A Minibinder Against a Ubiquitin-Like Domain

A methionine sat on a loop at the edge of the target's beta sheet, offering a long, flexible, nonpolar side chain to a partner. The target was a polyubiquitin-like protein from jawed vertebrates, possibly a single domain of it, and the binder was a helical miniprotein of 91 residues.

The target sequence: MILQVKFMTGDIVPLEINPSIQVSALKTLIYEKTKVPVYQQRLVIQNGNTQELKDNKRLSDYCVSPSNTVMLIVKNEERMQIFLQNDKGKLSTYDVRPSQSVEEFKAQVQRQERVPVNQQRLMYEGKQLEDGRLLADYNIQPESTIFLLLRLRGGSL

The starting design: PSEEERRDEEELLESHIQALNSAEREGRLTRRERERGIRQVKRDMAAGRRAGKPPLETAVAILQSPFYQRLLRISNRRKEELERRRRGGRQ

This is the structural model for those sequences.
């Protein structure tokens, strides 16, 4: 189907999608087309009632026909404080943006903790933070803790 | 209104304001048009709150209002003019 994504500016972006798409995957496609970060996206339909689309639902769980239009409300980014716990148990405070890349965050950690980026393993709720992703992709909450584990180098040098 | 609704109202208001600010930065609205838009969005959000409407419902109604639709037509016309200049632009 062709979904019409309507911005608050009045701009309309058409998107070819499968109606069974999960809303979370739809937000990723919108990001790819428009560069609006996923965490800033609120998708809303109005078909007699105003409904916000939930990430864990499918687009087909909502009645978007016959208009095939969703409104995109773009949230403003807020900075947040998070903690980093190193391998010795010391906590440090970081001021971050959810839109920040993992690479950018690792650079912050290198500057503050003096740990080279290639030695960093960053863990949040059992998941390793990977380059090419944003902090927002991991649903990191304000005042939560990221764990720094050190990658051991091959010791033969 | 609950604390969650107050937060939601503030966020939605800022989203409307940011869309108008962006339109001015792009030359699609004048400063005066942006300021009028912001005042009207603020009045409409407050009216929705007084009427007991959920903030999200009010925010969508603002997008569909005659006033806001007039601003969008002005903004879109100027966007098309700017795009035409780029396509007809020169070296």
């Amino acid at each position: 189907m062709i979904l019409q994504v309507k911005f608050m500016t009045g701009d309309i972006v058409p998107l070819e999608i499968n109606p069974s798409i999960q809303v979370s995957a739809l937000k990723t496609l919108i990001y790819e087309k428009t560069k609006v970060p996923v965490y800033q996206q609120r998708l809303v339909i109005q078909n007699g009632n105003t409904q916000e689309l939930k990430d864990n639902k499918r687009l087909s769980d909502y009645c978007v026909s016959p208009s095939n239009t969703v409104m995109l409300i773009v949230k403003n980014e807020e900075r947040m404080q998070i903690f980093l716990q190193n391998d010795k148990g010391k906590l440090s405070t970081y001021d971050v943006r959810p839109s920040q890349s993992v690479e950018e965050f690792k650079a912050q950690v290198q500057r503050q903790e003096r740990v080279p980026v290639n030695q960093q393993r960053l863990m949040y709720e059992g998941k390793q933070l990977e380059d090419g992703r944003l902090l927002a992709d991991y649903n990191i909450q304000p005042e939560s803790t990221i764990f720094l584990l050190l990658r051991l180098r091959g010791g033969s040098l | 209104p609950s604390e969650e609704e107050r937060r939601d109202e503030e966020e939605l208001l800022e989203s409307h304001i940011q869309a108008l600010n962006s339109a001015e930065r792009e030359g699609r609205l004048t400063r005066r048009e942006r300021e009028r838009g912001i005042r009207q969005v603020k009045r409409d959000m407050a009216a929705g709150r007084r009427a007991g409407k959920p903030p999200l419902e009010t925010a969508v109604a603002i997008l569909q209002s005659p006033f806001y639709q007039r601003l969008l037509r002005i903004s879109n016309r100027r966007k098309e003019e700017l795009e035409r200049r780029r396509r007809g632009g020169r070296q």

All structures and outcomes here came from computational prediction, and none was measured in an assay.

That methionine was the target's M8. In the starting design, binder helix 1 lay against it and reached I73 and R42, helix 3 covered the target's V44, T50 and M71, and helix 4 met its T9, G10 and D11.

The first variant combined E to K at position 57 with L to A at position 72, and it underperformed the starting design in silico. Binder position 57, on helix 3, only grazed the target's T50 with either charge. On helix 4, alanine withdrew from the target's T9 and G10, where leucine had rested. The binder's E11 also lost its contacts with R42 and K75, and the cost could not be assigned to either replacement.

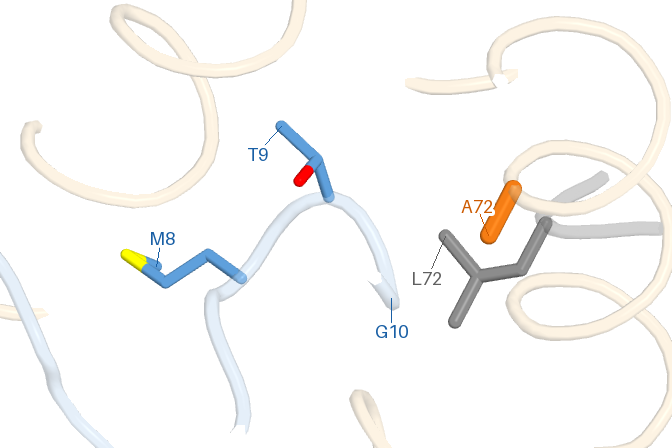
L to A at position 72 near the target's M8, T9 and G10, with the old side chain gray, the new one orange and target residues blue. Here and below, any dashes link polar atoms that lie close in one sampled model; the description keeps to bonds found in a majority of the models.

Pairing L to A at position 12 with L to A at position 72 was predicted to weaken binding greatly. L12, on helix 1, had leaned on the target's I73, while alanine held no lasting contact. Position 72 again receded, and the binder's S15 and L56 lost their packing too. Perhaps L12 helped seat the whole interface, though it was not tested alone.

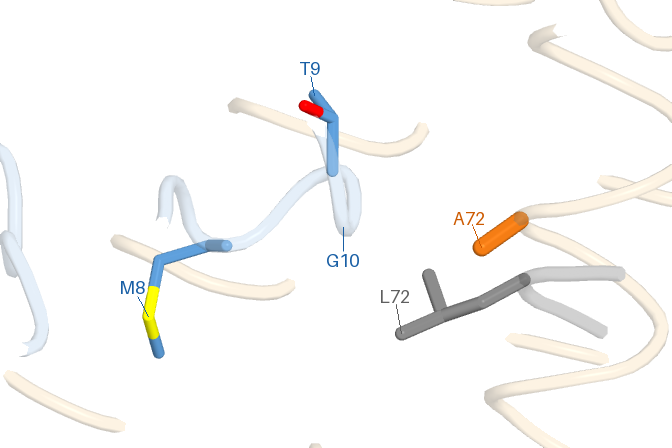
L to A at position 72, beside the target's M8, T9 and G10.

Next came E to Q at position 14 and Q to L at position 18, which together outperformed the starting design in silico. Both original helix 1 residues had merely brushed the target's N76, and Q14 did the same. L18, however, settled against V74 and N76, plausibly burying nonpolar surface that glutamine suited less well. This variant became the running best.

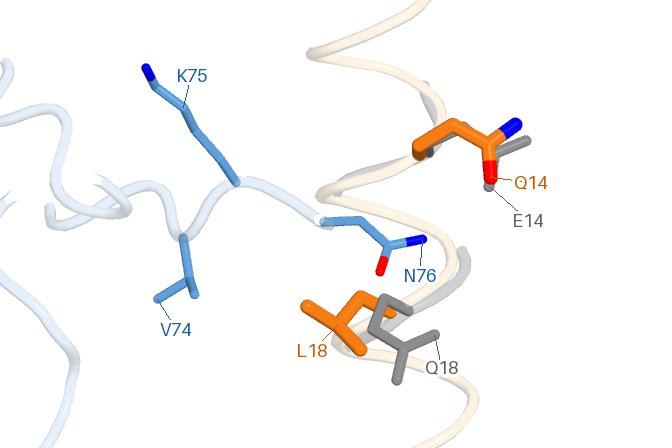
Q to L at position 18 and E to Q at position 14, with the target's V74, K75 and N76.

E to W at position 11, along with R to Y at position 28, was expected to hurt badly. Tryptophan on helix 1 spread over the target's Q40, R42, I73 and K75 but gave up the salt bridge to R42. In the binder's loop, tyrosine kept neither the arginine's salt bridge to D11 nor its hydrogen bond to the T9 backbone. Aromatic bulk was apparently a poor trade for paired charges.

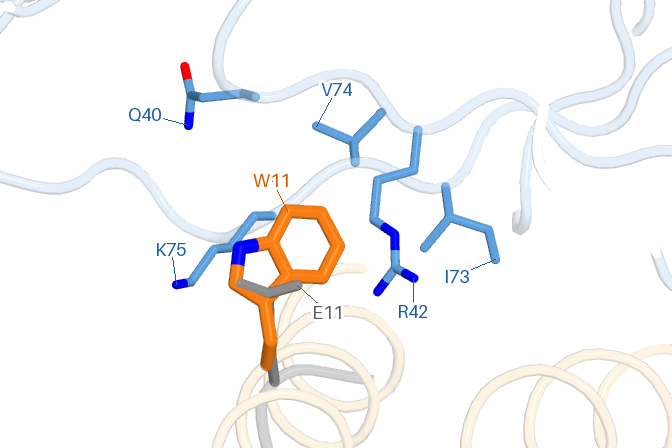
E to W at position 11, among the target's Q40, R42, I73, V74 and K75.

A variant carrying L to G at position 56 and L to V at position 72 was predicted to destabilize the complex severely. L56, on helix 3, had covered the target's V44, T50 and E52, and L72 had met T9 and G10. Afterward the binder could not be placed reliably. Glycine offers no side chain and tends to loosen helices, making it the likelier cause.

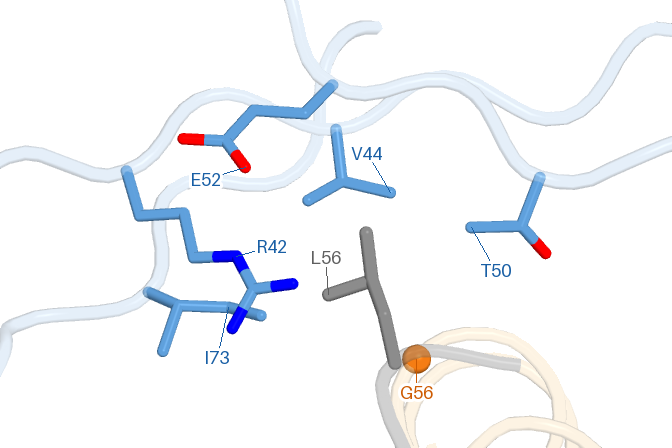
L to G at position 56, facing the target's R42, V44, T50, E52 and I73.

With L to Y at position 56 and V to I at position 60, the design fell far below the running best in silico. These helix 3 neighbors had lain on the target's sheet, L56 over V44, T50 and E52, and V60 over Q46, T50 and M71. The prediction found no convincing arrangement for the larger pair, so crowding was only a possible explanation.

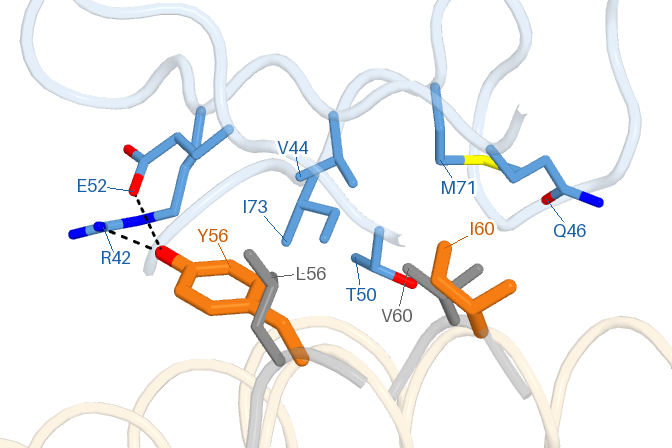
L to Y at position 56 and V to I at position 60, over the target's V44, Q46, T50 and M71.

L to Y at position 63 and K to H at position 79 left predicted binding about the same. Tyrosine on helix 3 kept the leucine's contact with the target's M8 and added K6 and M71. Histidine on helix 4 dropped the salt bridge to D11, while the binder's S15 left M8 and its V60 left M71. Gains and losses may have cancelled, and neither replacement was kept.

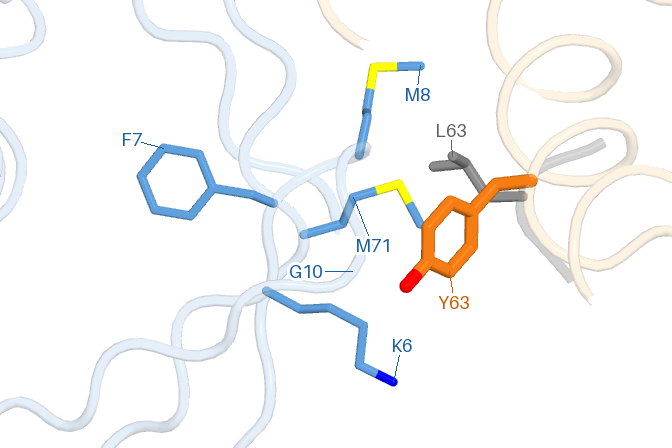
L to Y at position 63, near the target's K6, M8 and M71.

The combination of A to L at position 19 and V to Y at position 60 was predicted to weaken binding. Leucine on helix 1 reached the target's T9 as well as M8, and tyrosine touched V44, Q46 and M71 but no longer T50. Elsewhere, the binder's R28 lost its salt bridge, its Q64 lost a hydrogen bond to Q46, and its E11 approached the target's like-charged E78. The added bulk may have nudged the binder out of register.

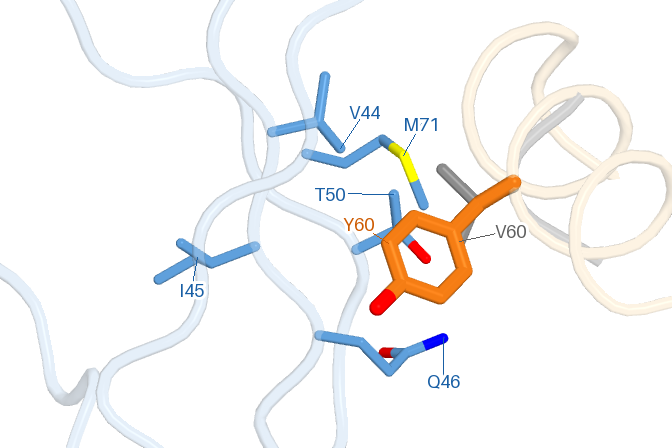
V to Y at position 60, against the target's V44, Q46, T50 and M71.

H to F at position 16, together with A to L at position 23, was predicted to stabilize the complex. Phenylalanine met the target's M8 as histidine had, but with a wholly nonpolar ring, a natural partner for methionine. Farther along helix 1, leucine reached the target's T9, which alanine had not. Either could have supplied the gain, and both entered the running best.

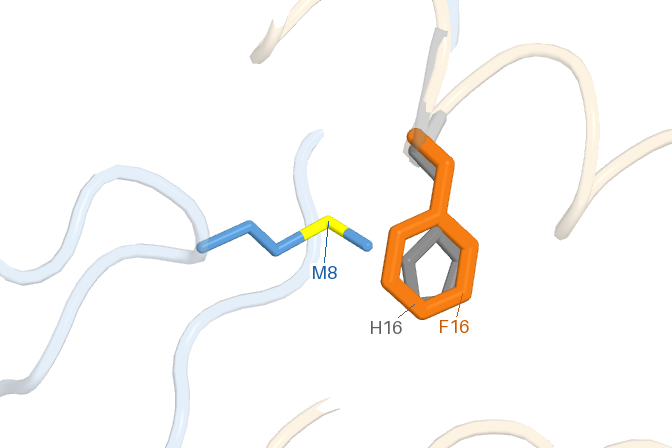
H to F at position 16, next to the target's M8.

Changing L to V at position 72 and S to A at position 75 made little difference in silico. On helix 4, valine kept the target's G10 but let go of T9, and alanine lost the serine's faint touch on T9. Neither was adopted. This tolerance for valine pointed further toward glycine at position 56 as the cause of the earlier collapse.

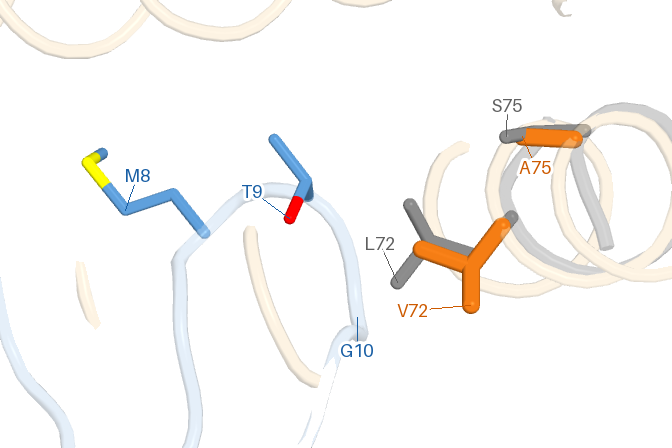
L to V at position 72 and S to A at position 75, by the target's M8, T9 and G10.

Q to E at position 14, with S to A at position 75, was expected neither to help nor to hurt. In the running best, Q14 had come to rest on the target's N76, whereas glutamate only skimmed it. A75 again stayed clear of the target. Since the original glutamate returned without evident cost, L18 probably accounted for the earlier gain.

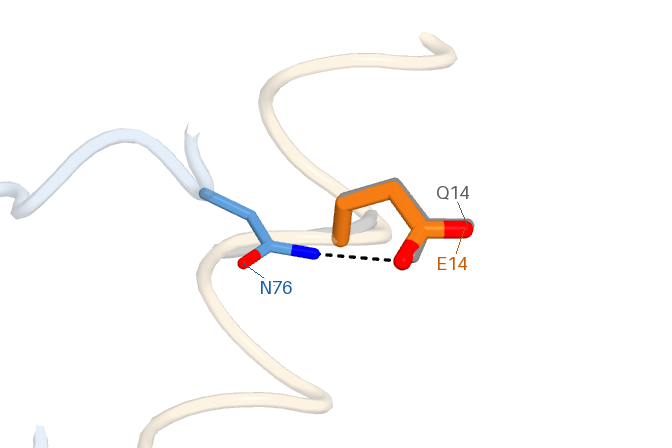
Q to E at position 14, beside the target's N76.

Two reversions, L to Q at position 18 and L to A at position 23, underperformed the running best in silico. Glutamine held the target's N76 but lost V74, and alanine no longer reached T9. A regained hydrogen bond from the binder's R28 to the T9 backbone did not compensate. The leucines seemed valuable as a pair, though their shares remained unknown.

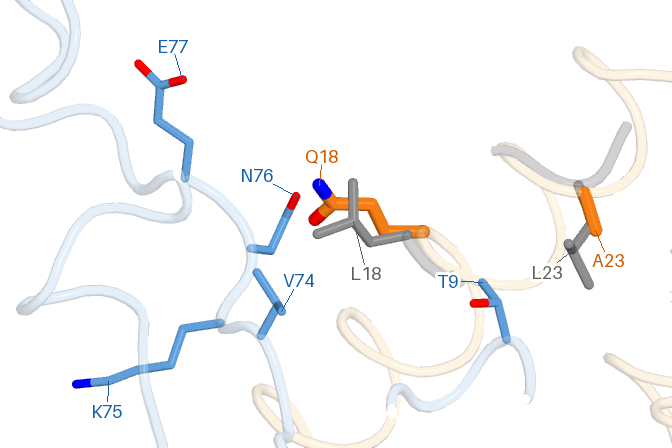
L to Q at position 18 and L to A at position 23, with the target's T9, V74 and N76.

Predicted binding held roughly steady after Q to R at position 14 and N to A at position 21. Arginine stayed on the target's N76 and added a salt bridge to E78, while binder position 21 made no lasting contact either way. An exposed ion pair competes with water, which might explain the lack of benefit. The running best was retained.

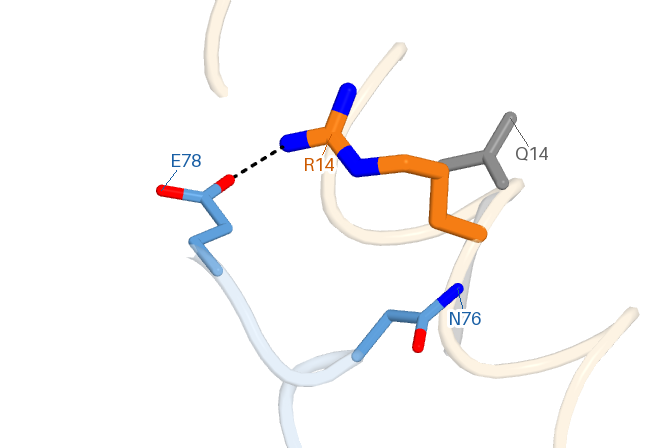
Q to R at position 14, near the target's N76 and E78.

L to Q at position 23 and L to H at position 56 were expected to hurt. Glutamine still lay against the target's T9, but histidine kept only T50 and lost V44. New contacts from the binder's L12 and R28 did not make up the difference. Both replacements added polarity, and uncovering the nonpolar V44 was a plausible cost.

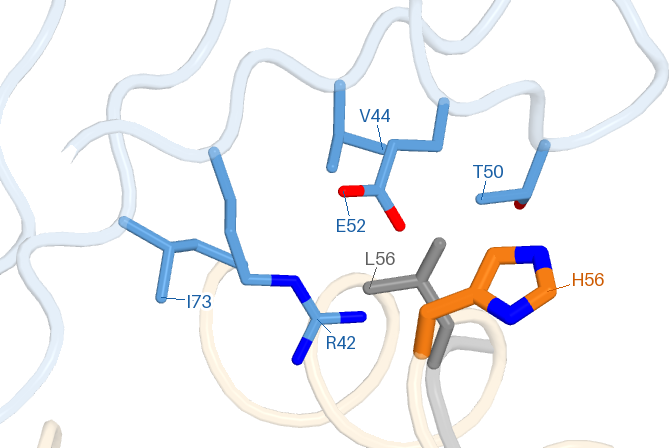
L to H at position 56, opposite the target's R42, V44 and T50.

Another variant, D to S at position 8 plus Y to D at position 68, was predicted to destabilize the complex. Serine on helix 1 lost the salt bridge to the target's R42, and aspartate on helix 4 lost the tyrosine's hydrogen bond to the M8 backbone. The binder's E11 also released R42 and K75. The target's arginine was left without its acidic partners, which probably contributed.

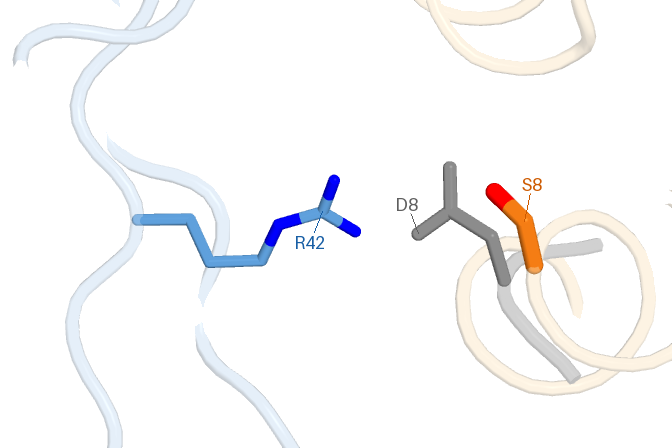
D to S at position 8, facing the target's R42.

F to W at position 16 and L to D at position 72 performed on a par with the running best in silico and were not kept. Tryptophan stayed on the target's M8, while aspartate hardly reached T9 and G10. The binder's V60 picked up V44, and its L63 picked up M71. Unless these gains masked a loss, leucine at position 72 mattered little.

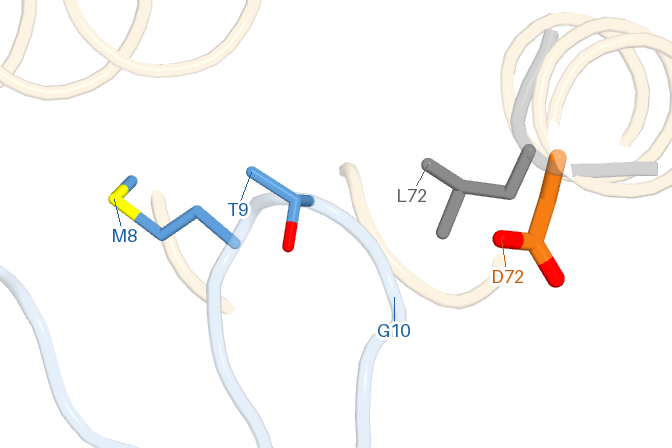
L to D at position 72, near the target's M8, T9 and G10.

D to I at position 8, joined by S to Q at position 15, was predicted to weaken binding. Isoleucine abandoned the target's R42. Glutamine on helix 1 kept M8 and leaned on V74, but traded the serine's hydrogen bond to the V74 backbone for one to N76, and the binder's L18 lost V74. Both the missing charge and the displaced leucine could have mattered.

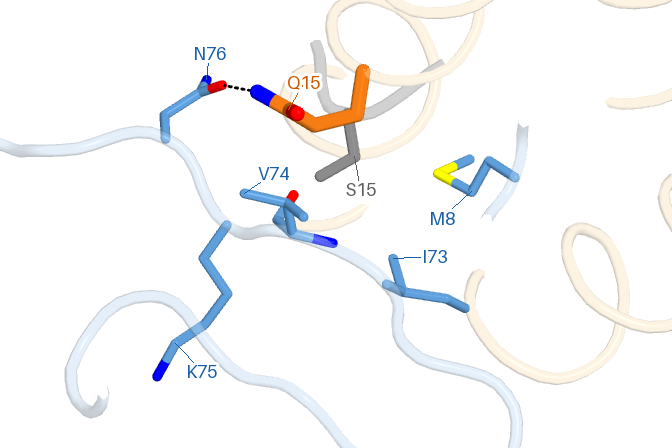
S to Q at position 15, among the target's M8, V74 and N76.

The best design overall therefore carried E to Q at position 14, H to F at position 16, Q to L at position 18 and A to L at position 23, all on helix 1. It far outperformed the start in silico, with a confidently modelled interface.

Its sequence: PSEEERRDEEELLQSFILALNSLEREGRLTRRERERGIRQVKRDMAAGRRAGKPPLETAVAILQSPFYQRLLRISNRRKEELERRRRGGRQ

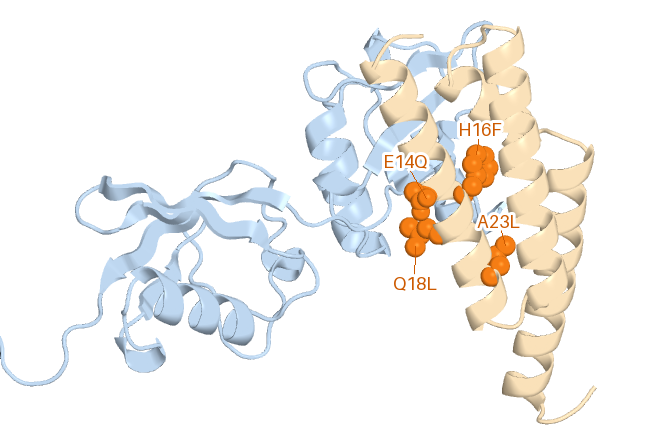
The final complex, with the target pale blue, the binder pale orange and side chains that differ from the start as orange spheres.

For this target, the predictions favored nonpolar cover along helix 1: an aromatic ring at binder position 16 against the target's M8, and leucines at 12, 18 and 23 against I73, V74 and T9. On helix 3, they favored leucine at 56 and a compact valine at 60 over the sheet around the target's V44 and M71. Around this core, they favored acidic residues at binder positions 8 and 11 for R42, arginine at 28 for D11, and serine at 15 and tyrosine at 68 for backbone hydrogen bonds. Binder positions 14, 21, 72 and 75 looked comparatively tolerant.

Because replacements came in pairs, these preferences remained inferences. The predictions argued against shrinking L12, putting glycine or a ring at 56, enlarging V60, and removing the acids that faced the target's R42.